Researcher: The target is a stress responsive alpha/beta barrel protein from Actinomycetota: MSITHIAMFRFRDGVTDDQIAKFEAELATMPERTGCLQAYRYGRDLGARDGNFDFGVVAELGSADEIDGYLDHPAHLELVRDHVLHIVAERKAVQFSTDALERHLRTGKTMEGRRA

The starting nanobody, numbered sequentially along its chain, is: QVQLQESGGGLEQPGGSLRLSCATSGVTLSKYFIGWYRQAPGKQRELVATFLGDVPPHYADFVEGRFTISRDNAKNTVYLQMNGLRPEDTAVYYCHAFNFDGPSGDELDYWGQGTQVTVSS

Modeller: All structures and binding effects here are model predictions, and experiments might show something different.

Researcher: Do V55K and F100L improve predicted affinity? The binder's V55, in CDR2, rests on target L77. Its F100, in CDR3, contacts target F9, H76, V80, V84 and R91, with a backbone hydrogen bond to R91.

Modeller: No, predicted affinity drops. K55 still meets L77, but L100 only grazes that residue and loses the phenylalanine's contacts. Target R81 trades its hydrogen bond with binder P56 for one with H58. Leucine may be too small to replace the ring.

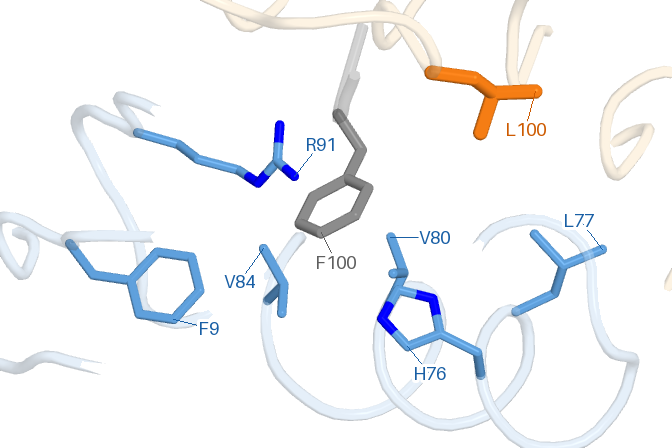
F100L beside target H76, V80, V84 and R91, with the old side chain gray, the new one orange and target residues blue. Each close-up shows one of several predicted models, with close polar atoms joined by dashes; the text goes by what most predictions agree on, which may be fewer bonds.

Researcher: Up, down or flat: where do V55D and S104W take predicted binding? V55 contacts target L77, and S104, in CDR3, hydrogen-bonds to target K92.

Modeller: Far down, with no reliable pose. Burying a charge against leucine could be costly, as could replacing a small polar residue with tryptophan.

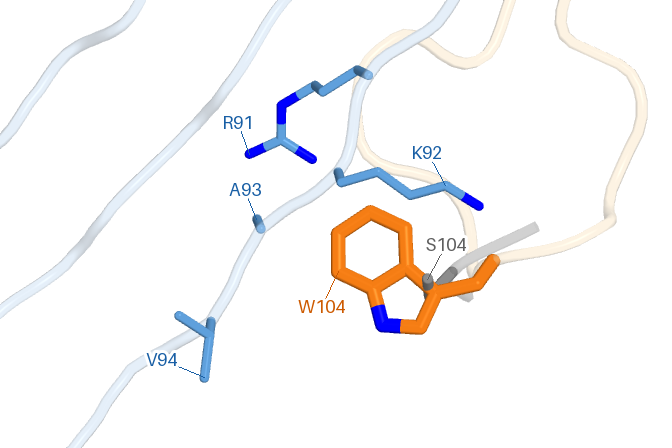
S104W overlaid on the earlier design's pose, near target R91 and K92.

Researcher: Are F98L and D109Y, both in CDR3, predicted to be enhancing, neutral or detrimental? F98 lies against target V80, V84 and L85, while D109 forms a salt bridge with target R12.

Modeller: Strongly detrimental, and the binder's placement is uncertain. Tyrosine cannot form that salt bridge, and leucine may cover the hydrophobic patch less well.

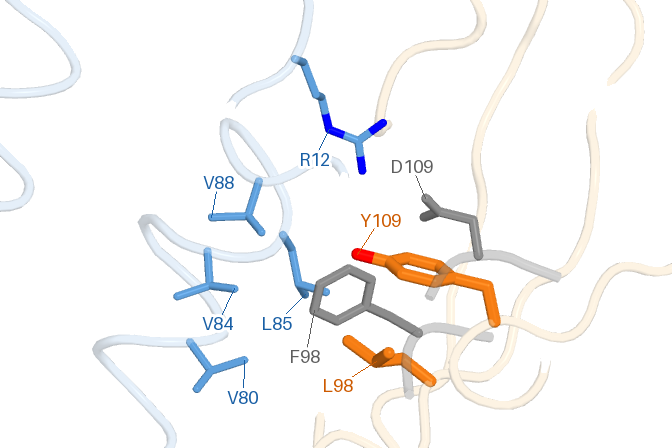
F98L and D109Y with target R12, V80, V84 and L85.

Researcher: Does modelled affinity improve with P56Y and F100V? P56, in CDR2, has a backbone hydrogen bond to target R81, and F100 sits among target F9, H76, V80, V84 and R91.

Modeller: No, it falls, and no dependable pose emerges. Removing proline might loosen CDR2, while valine probably cannot reach as far as the ring. The starting sequence remains the best design so far.

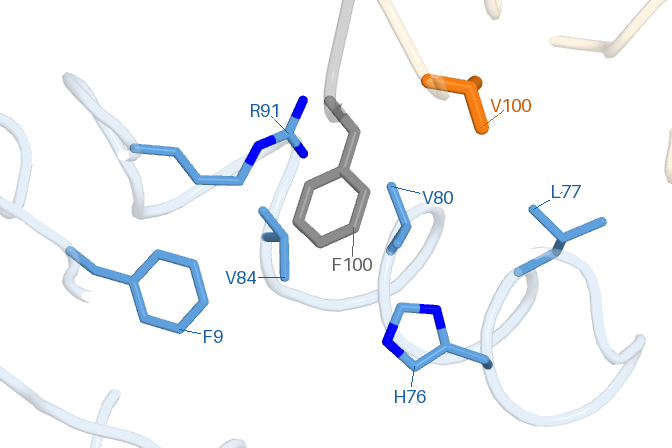
F100V with target F9, H76, V80, V84 and R91.

Researcher: Which way do V55I and G105P move predicted binding? V55 touches only target L77, and G105, in CDR3, just brushes target K92.

Modeller: Up, making this the best design so far. I55 reaches target P74, L77 and R81, P105 rests against target E90, and binder P103 gains a backbone hydrogen bond to K92. Isoleucine plausibly covers more of the helix while proline steadies CDR3, though their contributions cannot be separated.

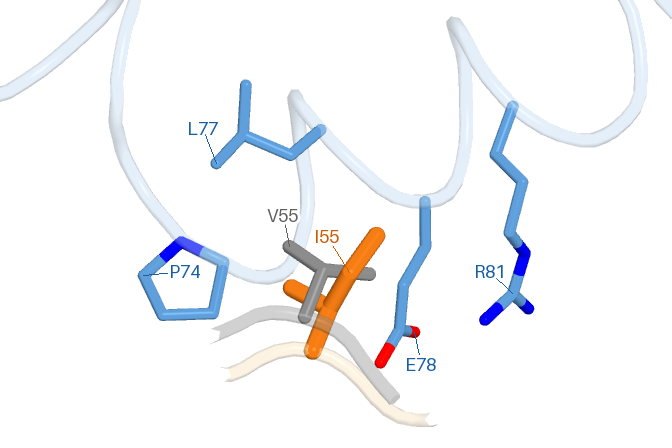
V55I with target P74, L77, E78 and R81.

Researcher: How would you classify the predicted effect of S104G and L108K on that design? S104 now grazes target E90, and L108, in CDR3, contacts target V88 and A89.

Modeller: Severely detrimental, without a trustworthy pose. Lysine brings a charge to a nonpolar contact near the target's positive R12, and glycine may make the loop too flexible.

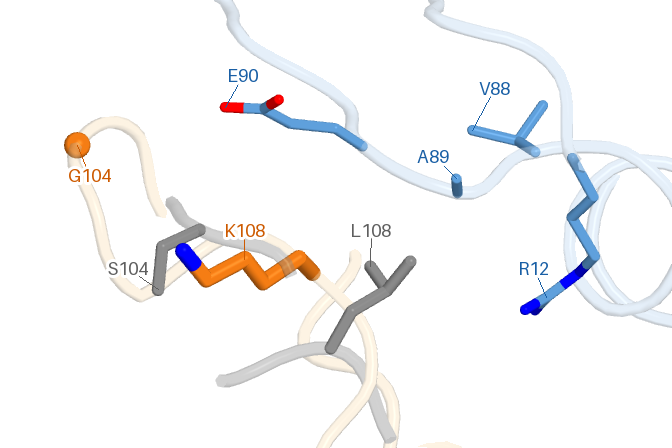
L108K and S104G with target R12, V88, A89 and E90.

Researcher: Is affinity expected to improve with L52V and L108I? L52, in CDR2, leans on target L77, and L108 on target V88 and A89.

Modeller: Yes, expected affinity improves, and both changes carry forward. V52 keeps L77, while I108 contacts A89 and E90. Both remain hydrophobic and may fit more snugly, but the contacts alone don't explain the gain.

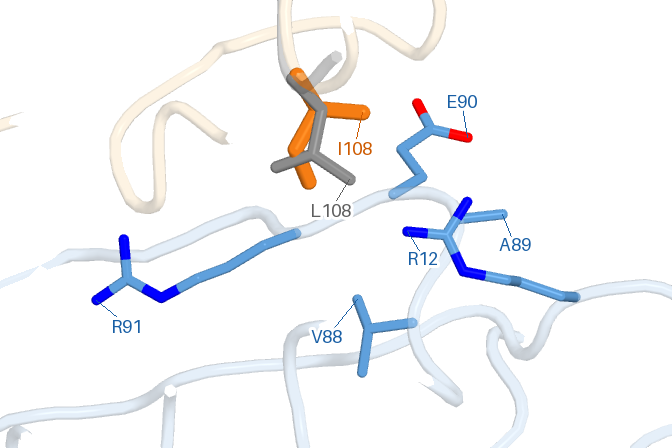
L108I with target V88, A89 and E90.

Researcher: Up, down or flat in the prediction for F33V and G102A? F33, in CDR1, contacts target L77, V80, R81 and L85. G102, in CDR3, only skims target R91.

Modeller: Up, so this becomes the best design so far. V33 retains R81 and L85, and A102 still skims R91. Binder V52 gains target R81, I108 trades E90 for V88, and framework L47 loses target H86. Removing the ring might let neighbours settle closer, or alanine might stiffen CDR3.

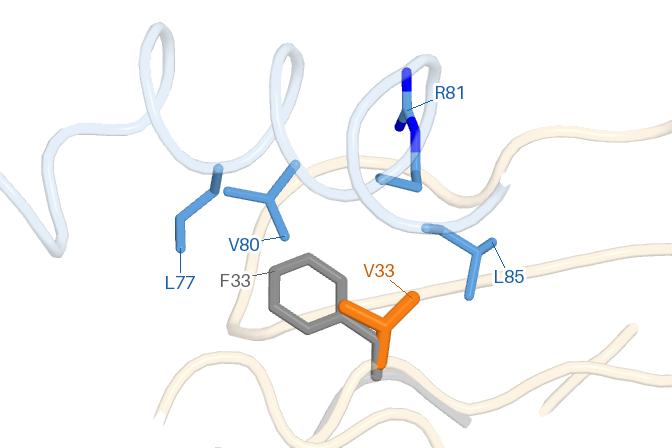
F33V with target L77, V80, R81 and L85.

Researcher: What class of predicted effect do F98N and P105G have? F98 now rests on target V84 and L85, and P105 on target E90.

Modeller: Strongly detrimental. N98 keeps only L85, and G105 hardly meets E90 or K92. Binder S104 replaces P103 in hydrogen-bonding to K92, while V33 loses target R81 and F100 loses target H76. A polar residue on a hydrophobic patch and a looser loop could both contribute.

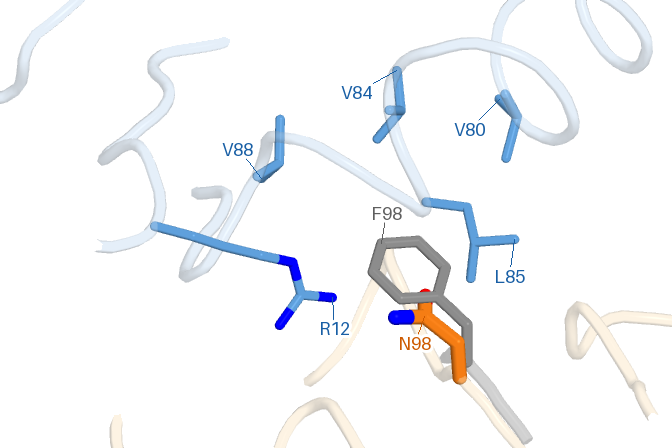
F98N with target V80, V84, L85 and V88.

Researcher: Do I55K and F98Y raise computed affinity? I55 now spans target P74, L77, E78 and R81, and F98 covers target V84 and L85.

Modeller: No, computed affinity drops sharply, and the pose is unresolved. Lysine may suit the patch around L77 poorly, and tyrosine's hydroxyl may lack a partner.

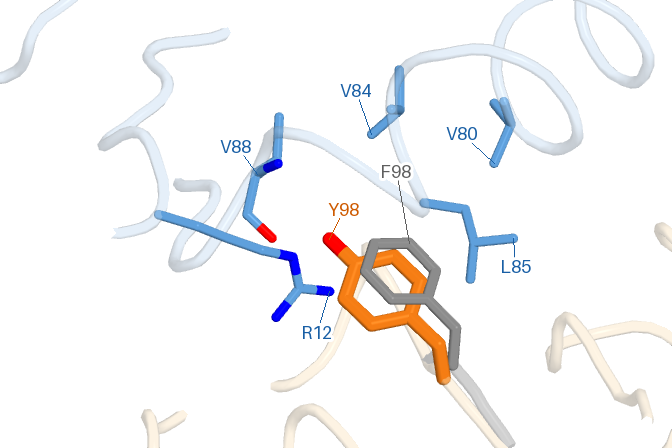
F98Y overlaid on the earlier design's pose, near target V84 and L85.

Researcher: Where does predicted binding go with K31N and F98G? K31, in CDR1, has no stable target contact, whereas F98 contacts target V84 and L85.

Modeller: Far down. N31 also makes no lasting contact, and G98 scarcely reaches L85. Binder T50 gains target R81, but I55 loses it, F100 loses V84 and I108 loses V88. A gap left by the ring seems the likelier cause.

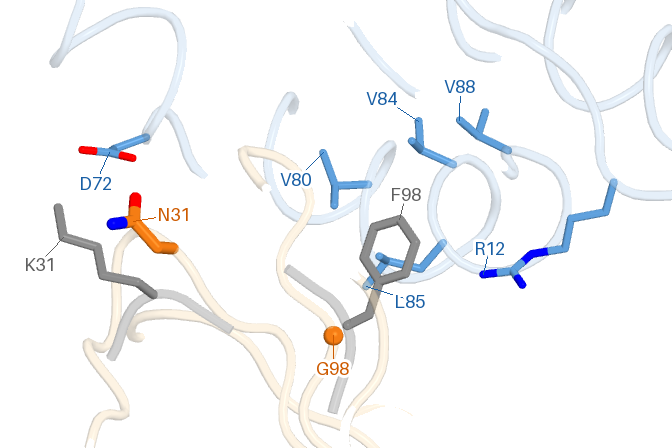
F98G and K31N with target V80, V84, L85 and V88.

Researcher: Enhancing, neutral or detrimental in the model: F98K with I108V? F98 sits on target V84 and L85, and I108 on target V88 and A89.

Modeller: Highly detrimental to predicted affinity, with no convincing pose. Lysine puts a charge against nonpolar side chains, and the shorter valine may weaken the neighbouring contact.

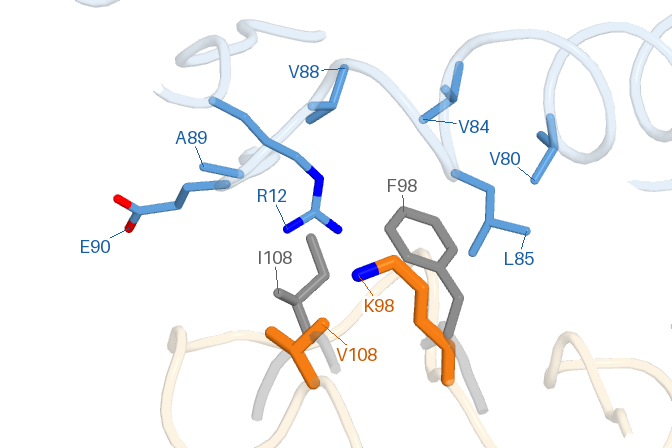
F98K and I108V with target V84, L85, V88 and A89.

Researcher: Would I55Y and H58V improve predicted affinity? I55 contacts target P74, L77, E78 and R81, and H58, in CDR2, lies against R81.

Modeller: No, it drops steeply, and the binder cannot be placed with confidence. Tyrosine could crowd the helix, while valine may give up histidine's contact with the arginine.

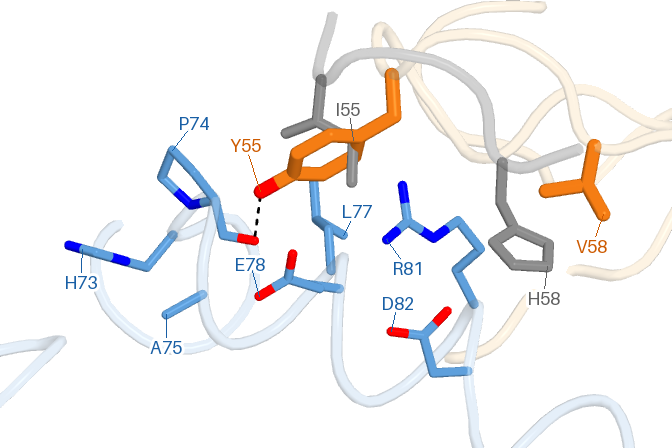
I55Y and H58V with target P74, L77, E78 and R81.

Researcher: Up, down or flat for modelled binding with F98Y and D109T? F98 contacts target V84 and L85, and D109 pairs with the charge of target R12.

Modeller: Far down. Y98 keeps both contacts and adds V80, and binder T50 gains target R81, but T109 only brushes R12. F100 loses its hydrogen bond to target R91, and I108 leaves V88 and A89. The missing salt bridge may unsettle CDR3, although tyrosine could share the blame.

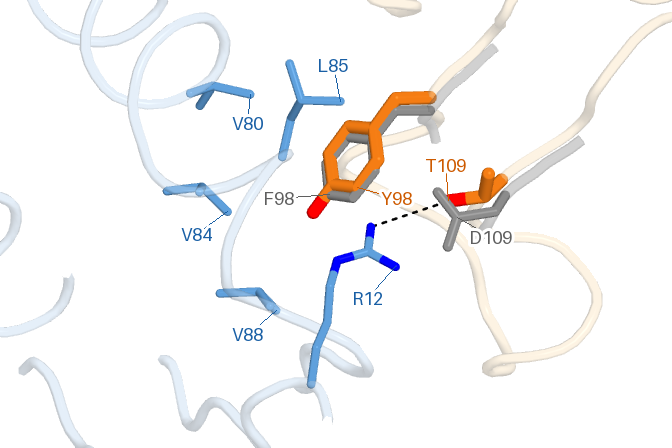
F98Y and D109T with target R12, V80, V84 and L85.

Researcher: How do you class the predicted effect of F100L and P105G? F100 contacts target H76, V80, V84 and R91, hydrogen-bonding to R91 through the backbone, and P105 touches target E90.

Modeller: Strongly detrimental. L100 retains V80 and R91 without the hydrogen bond, and G105 has no persistent contact. Binder I108 loses target V88, and S104 again takes over from P103 at target K92. That swap accompanies both P105G variants, suggesting proline shapes the loop.

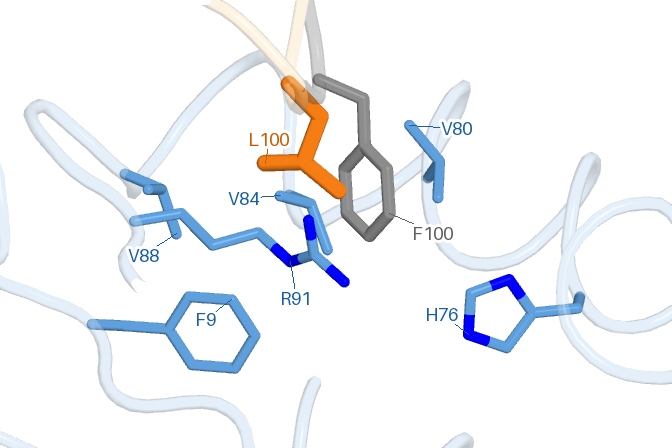
F100L with target H76, V80, V84 and R91.

Researcher: Does predicted affinity improve with F100R and A102V? F100 sits among target H76, V80, V84 and R91, and A102 lightly touches R91.

Modeller: No, it drops heavily. R100 keeps V80, forms a salt bridge with target D72 and hydrogen-bonds to the backbone of target L71. V102 contacts E90 and R91. These additions apparently cannot compensate for the ring's packing and the lost hydrogen bond to R91.

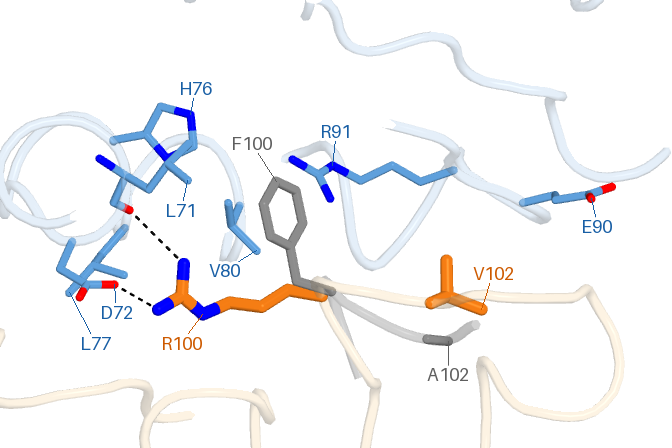
F100R and A102V with target L71, D72, V80, E90 and R91.

Researcher: Which design comes out best overall?

Modeller: The one combining F33V, L52V, V55I, G102A, G105P and L108I. It has a confidently modelled interface and far better predicted binding than the start: QVQLQESGGGLEQPGGSLRLSCATSGVTLSKYVIGWYRQAPGKQRELVATFVGDIPPHYADFVEGRFTISRDNAKNTVYLQMNGLRPEDTAVYYCHAFNFDAPSPDEIDYWGQGTQVTVSS

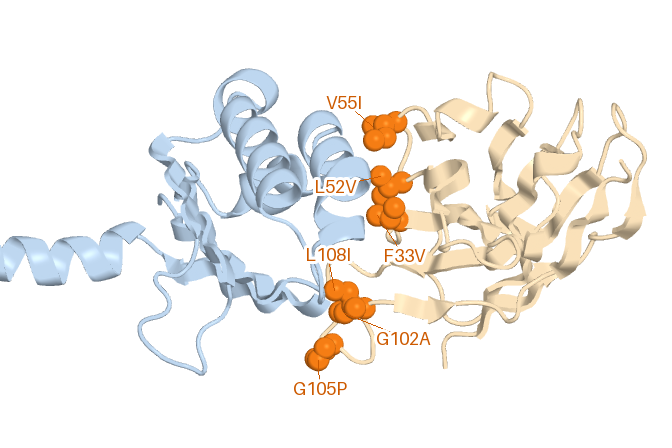
The final complex, with the target pale blue, the binder pale orange and changed side chains as orange spheres.

Researcher: What does this target want from a binder?

Modeller: The predictions favor hydrophobic cover along the target's helical surface from P74 to L85. Binder F98 and F100 appear central, with compact V33, V52 and I55 around target L77, R81 and L85, and P56 and H58 also engaging R81. Along the target's V88 to K92 stretch, they favor I108, a proline at 105, and backbone hydrogen bonds from F100 and P103. The acidic D101 and D109 pair with target R91 and R12.

Changes come in pairs throughout, so individual effects remain inferences. Still, the predictions argue against replacing F98 or F100, placing charge at 55 or 108, adding bulky rings at 55 or 104, putting glycine at 104 or 105, or removing the acid at 109.